The target is a DUF982 domain-containing protein from Alphaproteobacteria: MAIDKEASRIWRGRIRDILNQQWNPIGACPADEYDAYVGAVAAMVRDNTTDEALMEHFEWAESVHMGFGRFDPERARTVIASIRALGTAP

The starting binder is a nanobody, numbered sequentially along its chain: EVKLVESGGGLVQPGGSLRLSCAASGFTFDNYIVGWYRQTPGKQRDLVADIFDDGPLKYGDSVKGRFTISRDNTKNTVYLQMNSLKPEDTAVYYCAAHTLYRPRNFYWGQGTQVTVSS

Modelled complex:
């Protein structure tokens, strides 16, 4: 349905904003730097993923995939809470 | 039952091209991050490129602009197009997959040798 597709686009856009504004482990970077992670996070949320699984995903993304060798769990908890506050995935 | 099969490796001259393929059986790539890693003797496996859904996630710095990862959903296959190959690209290339939910729990293929030499 056209409304469902538009709702999904808006919802993914809000996830993108959260990743850029609240997560942003790199810091000064282009607005599309985290776009690849939006798809992964959206898929996990649609699949009724637990907060623990999302925490593990962000830990891997920061420490291993981006290569920082460290992880900020308080930031990740804030990001997850903001994503959950968006409500049910469309 | 998860199985990854690499193909397309071989011997190629500097400046040449190769296309690696990674075919999956026992699962579909839905909810998997799939990628290519390479290893030279005595070193850790390094990420070359990975992809989730239809979008690349990351390229290694030394291959960016020369290699392209892509996915063919109809064939359950991930490709690595390697252009402008250099001797430094010589390695065993492994296909690897892991779920979004257990991102350190990798399934590995057997590896395919790529040799770039005159």
């Amino acid at each position: 349905m056209a409304i469902d597709k538009e709702a999904s686009r808006i919802w993914r856009g809000r996830i993108r904003d959260i990743l850029n504004q609240q997560w942003n482990p790199i810091g000064a970077c282009p607005a599309d730097e985290y776009d690849a992670y939006v798809g992964a996070v959206a898929a996990m949320v649609r699949d009724n993923t637990t907060d623990e699984a999302l925490m593990e995903h962000f830990e891997w993304a920061e420490s291993v995939h981006m290569g920082f060798g460290r992880f900020d769990p308080e930031r990740a908890r804030t990001v997850i809470a903001s994503i959950r506050a968006l409500g049910t995935a469309p | 039952e998860v199985k990854l099969v690499e193909s397309g490796g071989g011997l190629v001259q500097p400046g040449g091209s190769l296309r690696l393929s990674c075919a999956a059986s026992g699962f579909t790539f839905d909810n998997y991050i799939v990628g290519w890693y390479r290893q030279t003797p005595g070193k850790q496996r390094d990420l070359v490129a990975d992809i989730f859904d239809d979008g690349p996630l990351k390229y290694g710095d030394s291959v960016k602009g020369r290699f392209t990862i892509s996915r063919d959903n109809t064939k359950n296959t991930v490709y690595l197009q390697m252009n402008s190959l250099k001797p430094e690209d010589t390695a065993v290339y492994y296909c690897a997959a892991h779920t979004l939910y257990r991102p350190r729990n990798f399934y590995w293929g057997q590896g395919t040798q790529v040799t770039v030499s005159s």

All structures and binding effects described here are computed, and none has been measured.

What happens with D50I in the binder's CDR2, where the aspartate lies against target H65 and hydrogen bonds to it?

The substitution is predicted to be deleterious, and the starting design remains the parent. No reliable bound arrangement emerges. Isoleucine has no side-chain oxygen to offer the histidine, so the lost hydrogen bond is a likely cause.

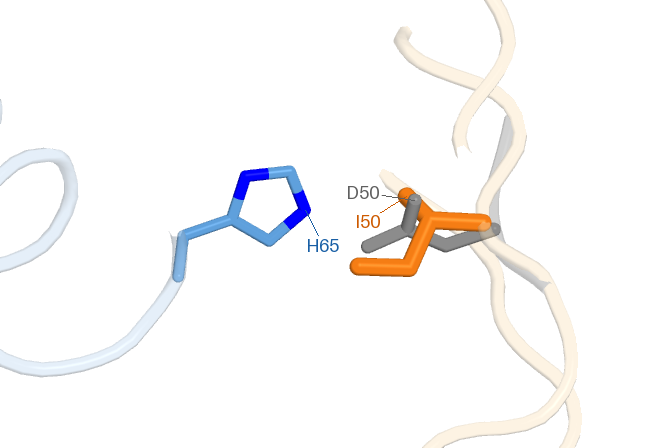
D50I is overlaid on the parent's pose near target H65, with the old side chain gray, the new one orange and the target's residues blue. These views use one predicted model apiece and draw its polar contacts as dashes; the text follows the consensus of the predictions, so the two can differ.

In CDR3, H98 touches target W60, and P103 touches target E56 and W60. How does a variant with both H98Y and P103S fare?

The modelled interaction gets weaker, and the binder's placement becomes uncertain. A larger ring at 98 could crowd the tryptophan, while serine gives up proline's rigidity and nonpolar surface. Their effects cannot be separated here.

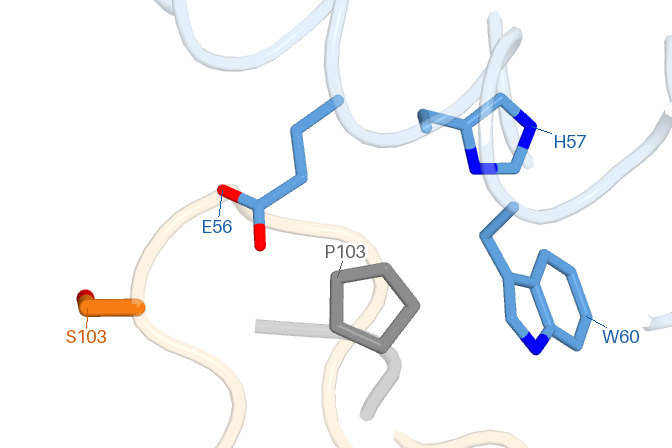
P103S is overlaid on the parent's pose beside target E56, H57 and W60.

L100 in CDR3 rests against target A40 and M44. What does L100Y do?

It is predicted to be deleterious. There is no dependable pose to inspect, but tyrosine may be too bulky for this nonpolar patch on a target helix.

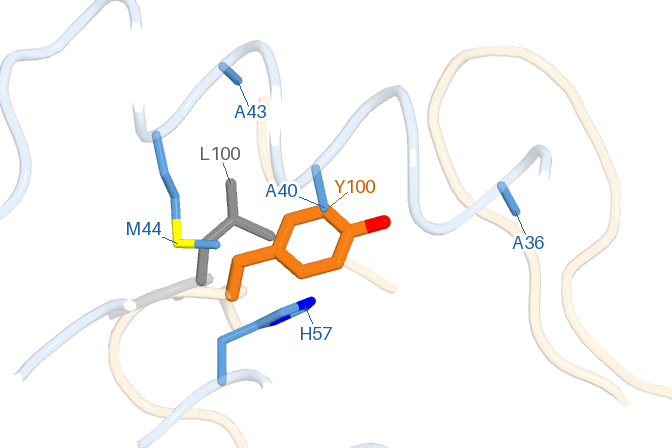
L100Y is shown with target A36, A40, A43, M44 and H57.

What if the same leucine, next to target A40 and M44, is changed by L100N, together with R102N at a CDR3 position that has no consistent target contact?

The modelled interaction weakens, leaving no clear binding geometry. A polar amide plausibly suits alanine and methionine less well than leucine does, although an indirect effect of losing the arginine is also possible.

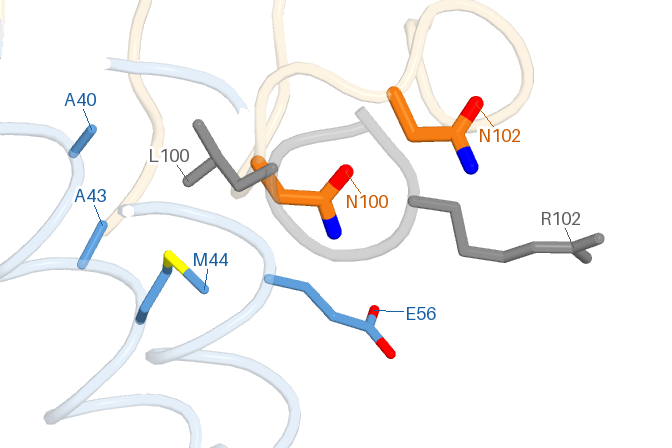
L100N and R102N are shown with target A40, A43, M44 and E56.

How does P103N alone affect the design, given that this CDR3 proline sits against target E56 and W60?

The variant is predicted to be deleterious, so the starting design is still the parent. Its contacts cannot be assigned with confidence. Proline may both shape the loop and cover part of the tryptophan, roles that asparagine and serine would fill poorly.

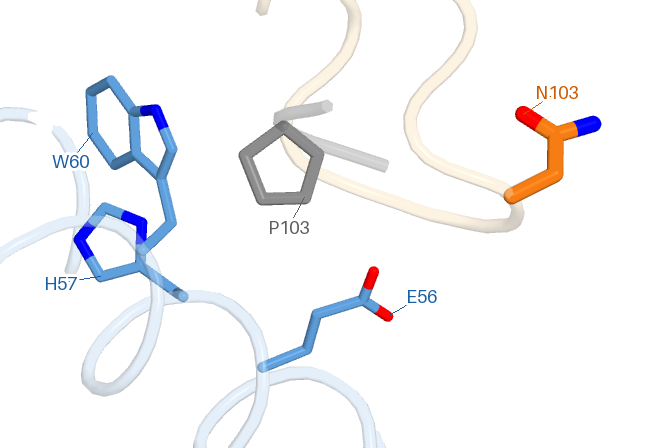
P103N is overlaid on the parent's pose near target E56, H57 and W60.

What follows from L100P, which puts proline in place of the CDR3 leucine touching target A40 and M44?

The modelled interaction gets stronger, and this variant becomes the parent. P100 keeps both contacts and adds a backbone hydrogen bond to target H57. Elsewhere, binder D54 gains a salt bridge with target R12. The compact ring probably preserves the nonpolar fit while holding the backbone in a useful shape, which neither tyrosine nor asparagine would enforce.

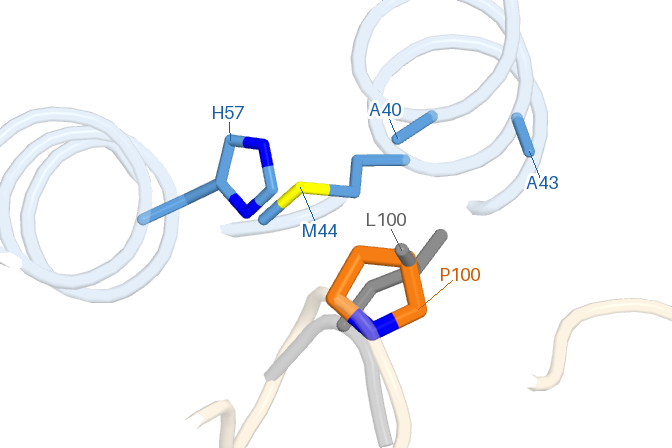
L100P is shown with target A40, A43, M44 and H57.

I33 in CDR1 leans on target W60. What is the effect of shortening it by one carbon with I33V?

The substitution is predicted to be strongly deleterious, and no trustworthy pose is found. Valine keeps the branching and hydrophobic character of isoleucine, which suggests that the extra reach toward the tryptophan matters.

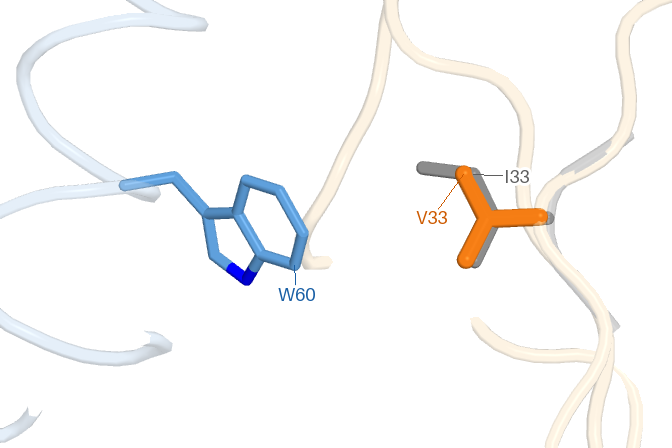
I33V is shown beside target W60.

Binder L57 in CDR2 touches target A36, while P100 touches target A40 and M44 and bonds through its backbone to target H57. What comes of combining L57I and P100M?

The modelled interaction becomes much weaker, with no well-defined complex. Flexible methionine may undo the loop shape that proline supports, but moving the side-chain branch at binder position 57 could also contribute.

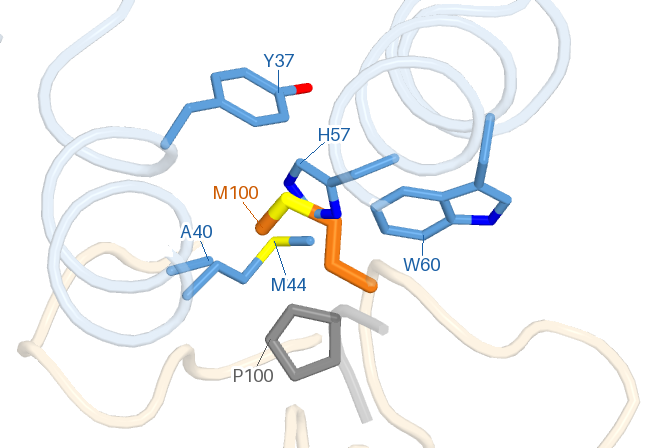
P100M is overlaid on the parent's pose among target Y37, A40, M44, H57 and W60.

Two CDR2 residues lie against target H65, with D50 hydrogen bonding to the histidine and K58 to its backbone. How does the pair D50T and K58N perform?

Together they are predicted to be highly deleterious, and the binding geometry is unresolved. Both replacements are polar, but they are uncharged and have less reach, so they may fail to reproduce the bonds around the histidine. Neither can be singled out.

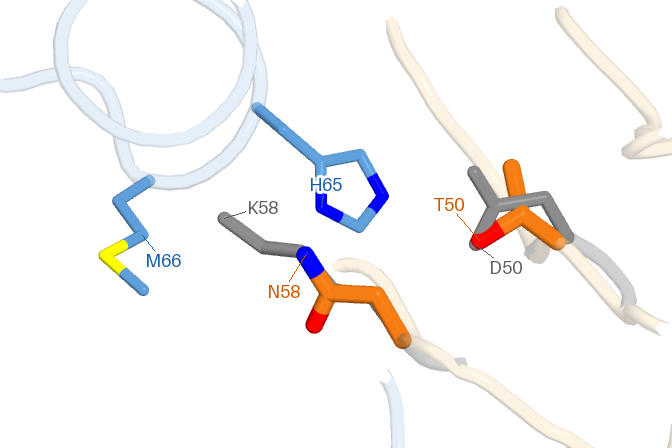
D50T and K58N are overlaid on the parent's pose near target H65 and M66.

Y101 in CDR3 contacts target M44, D47 and the loop residue T49, and hydrogen bonds to D47. What does Y101I bring?

The modelled interaction gets far weaker, and the variant has no convincing placement. Isoleucine may fit awkwardly here, bringing a branched, nonpolar group near the aspartate with nothing to offset the lost tyrosine contacts.

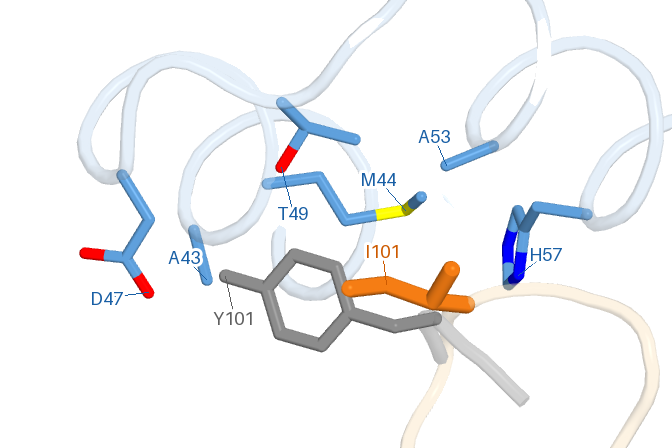
Y101I is overlaid on the parent's pose with target A43, M44, D47, T49, A53 and H57.

What happens when D50Q replaces the CDR2 aspartate that touches and hydrogen bonds to target H65?

The change is predicted to be strongly deleterious and yields no reliable pose. Glutamine can form hydrogen bonds, so that ability alone seems insufficient. The site probably favors aspartate's shorter length, its negative charge, or both.

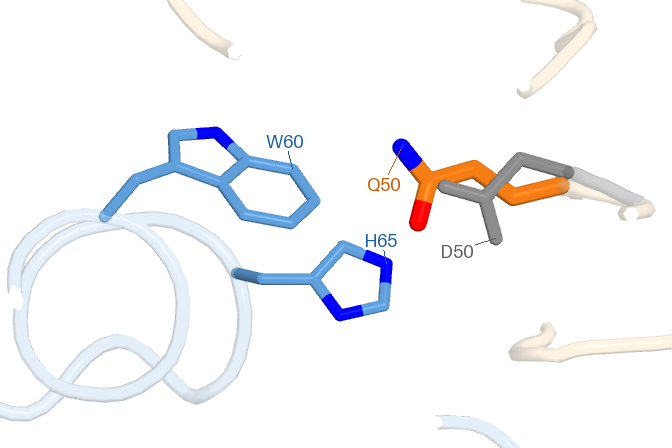
D50Q is overlaid on the parent's pose beside target W60 and H65.

How does Y101L fare, replacing the CDR3 tyrosine that lies across target M44, D47 and T49 and bonds to D47?

The modelled interaction weakens greatly, and the L100P variant stays the parent. The new contacts are uncertain. Like isoleucine, leucine offers branched bulk without a flat ring or a hydroxyl, which may be a poor match for this partly polar surface.

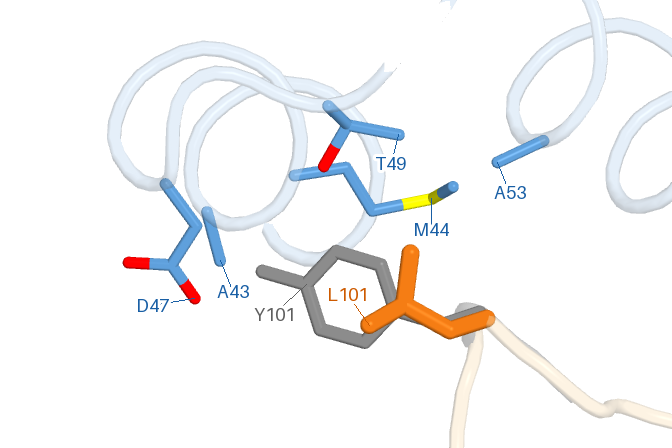
Y101L is shown with target A43, M44, D47, T49 and A53.

F106 in CDR3 makes no persistent contact with the target. What is the result of F106Y?

It is predicted to be beneficial and joins L100P in the parent. Y106 forms a hydrogen bond to target W60. Tyrosine differs from phenylalanine only by a hydroxyl, so the likely gain is a polar link to the tryptophan with little disturbance around the ring.

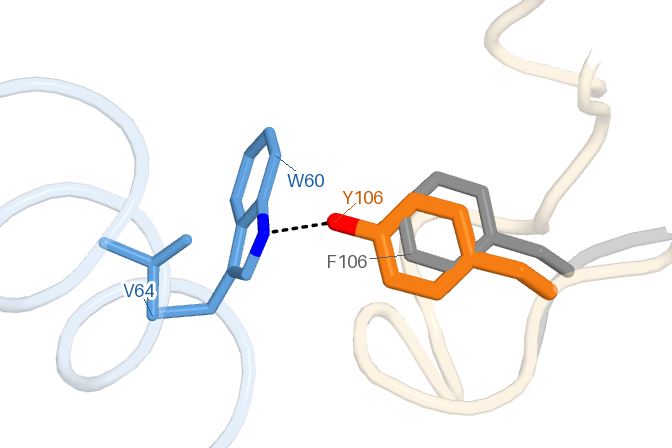
F106Y is shown with target W60 and V64.

What does I33F do at the CDR1 position where isoleucine rests on target W60?

The modelled interaction gets much weaker. F33 still touches W60 and also reaches target A40 and H57, while binder P56 picks up target D35 and A36. However, binder F52 loses target A43, binder L57 loses target A36, and the salt bridge from binder D54 to target R12 disappears. The larger ring seems to gain its contacts by shifting how CDR2 sits. Taken with the valine result, this suggests a narrow size preference.

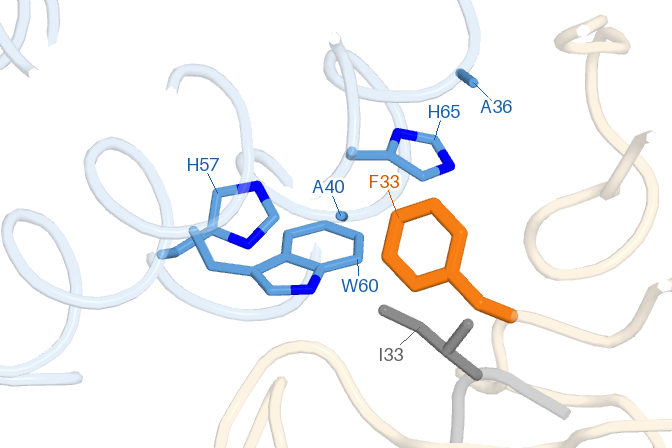
I33F is shown among target A36, A40, H57, W60 and H65.

With I33 against target W60 and the CDR2 residue F52 against target G39, A40 and A43, what happens when I33F is paired with F52W?

The pair is predicted to be strongly deleterious. F33 again touches target A40, H57 and W60, and W52 keeps G39 and A40 but not A43. Binder L57 gains contact with target H65, while P100 loses target A40 and its backbone bond to target H57. The added bulk may displace CDR3. Since I33F alone already does badly, the separate effect of F52W is unknown.

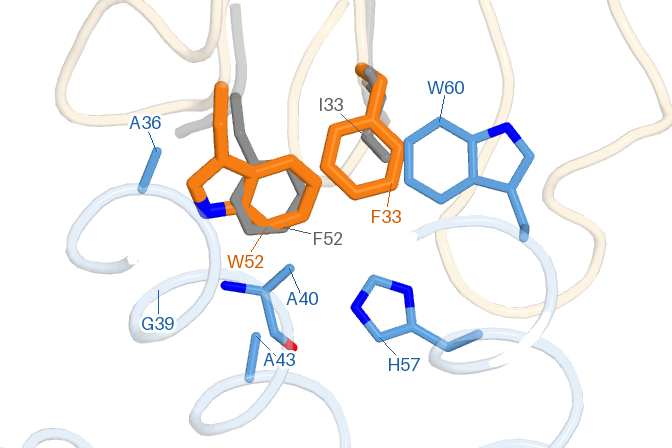
I33F and F52W are shown with target A36, G39, A40, A43, H57 and W60.

D54 in CDR2 forms a salt bridge with target R12. How does D54Y compare with the parent?

The modelled interaction is weaker, so the aspartate stays. Y54 hydrogen bonds to R12 and lies against both R12 and target G39. These contacts apparently do not make up for losing the pairing of opposite charges.

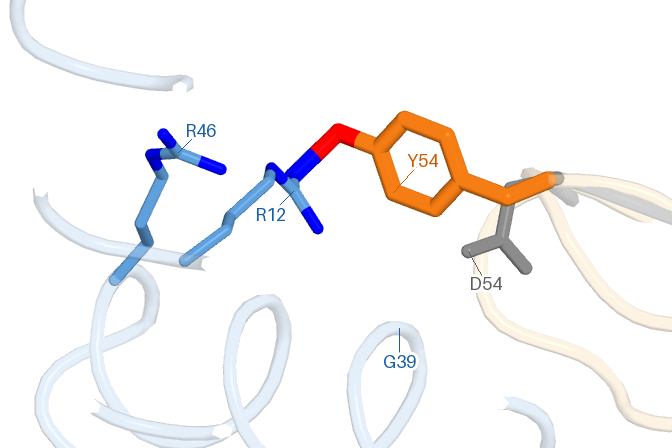
D54Y is shown with target R12, G39 and R46.

In CDR3, Y101 touches target M44, D47 and T49 and bonds to D47, while R104 forms a salt bridge with target E59. What is the combined effect of Y101A and R104Y?

The combination is predicted to be beneficial, and both substitutions pass into the parent. A101 retains only the M44 contact. Y104 spreads across target E56, E59, W60 and V64 and hydrogen bonds to E59 and S63. This broad fit along the helix may outweigh the lost interactions, and alanine may avoid the awkward bulk of isoleucine or leucine at 101. Neither substitution is tested alone, so the gain belongs to the pair.

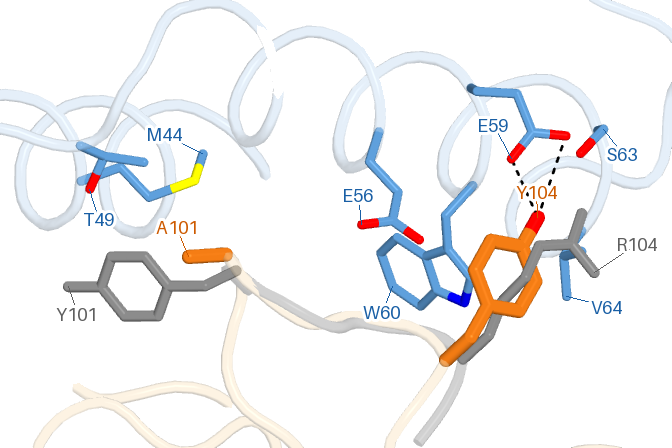
Y101A and R104Y are shown with target M44, T49, E56, E59, W60, S63 and V64.

What results from D50H, at the CDR2 aspartate that still touches and hydrogen bonds to target H65?

The modelled interaction gets far weaker, and the parent is kept. No credible pose emerges. Histidine is larger and lacks the negative charge, and its result agrees with those of the other replacements in suggesting a specific preference for aspartate.

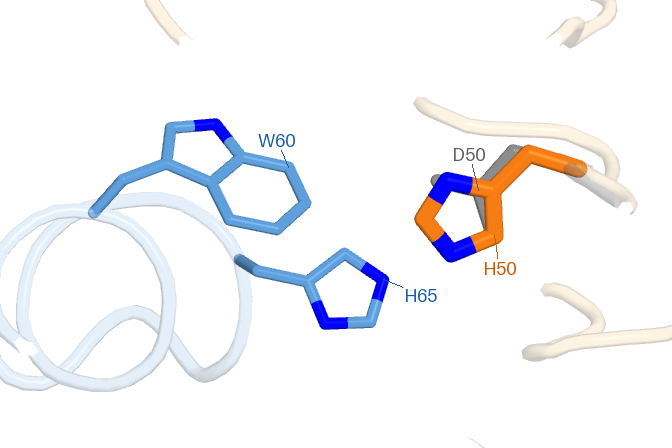
D50H is shown beside target W60 and H65.

The best design overall carries L100P, Y101A, R104Y and F106Y, all in CDR3. Its interface is modelled with confidence, and its predicted interaction is much stronger than that of the starting design.

Its sequence is: EVKLVESGGGLVQPGGSLRLSCAASGFTFDNYIVGWYRQTPGKQRDLVADIFDDGPLKYGDSVKGRFTISRDNTKNTVYLQMNSLKPEDTAVYYCAAHTPARPYNYYWGQGTQVTVSS

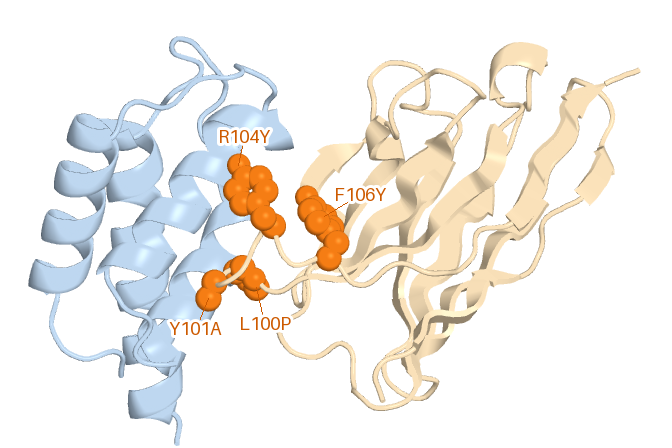
The whole final complex is shown with the target pale blue, the binder pale orange and the side chains that differ from the start as orange spheres.

The predictions favor a binder that fits closely against this target's helices and surrounds target W60. Binder I33, H98, P103 and Y104 lie against that tryptophan, and Y106 hydrogen bonds to it. Isoleucine is preferred at 33 over both a smaller and a larger side chain, and proline at 103 over asparagine. On the target patch formed by G39, A40, A43 and M44, the favored design places phenylalanine at 52, a compact proline at 100 and alanine at 101, though that alanine is supported only alongside tyrosine at 104. Nearby, binder L57 covers target A36.

Around this packing, the predictions favor specific polar partners in CDR2: aspartate at 50 for target H65, accompanied by lysine at 58 for the histidine's backbone, and aspartate at 54 for target R12. They disfavor replacing either aspartate, putting an aromatic ring at 33 or 100, and using isoleucine or leucine at 101. Extra contacts from a larger side chain appear to help only when they outweigh what is lost and leave the rest of the interface in place.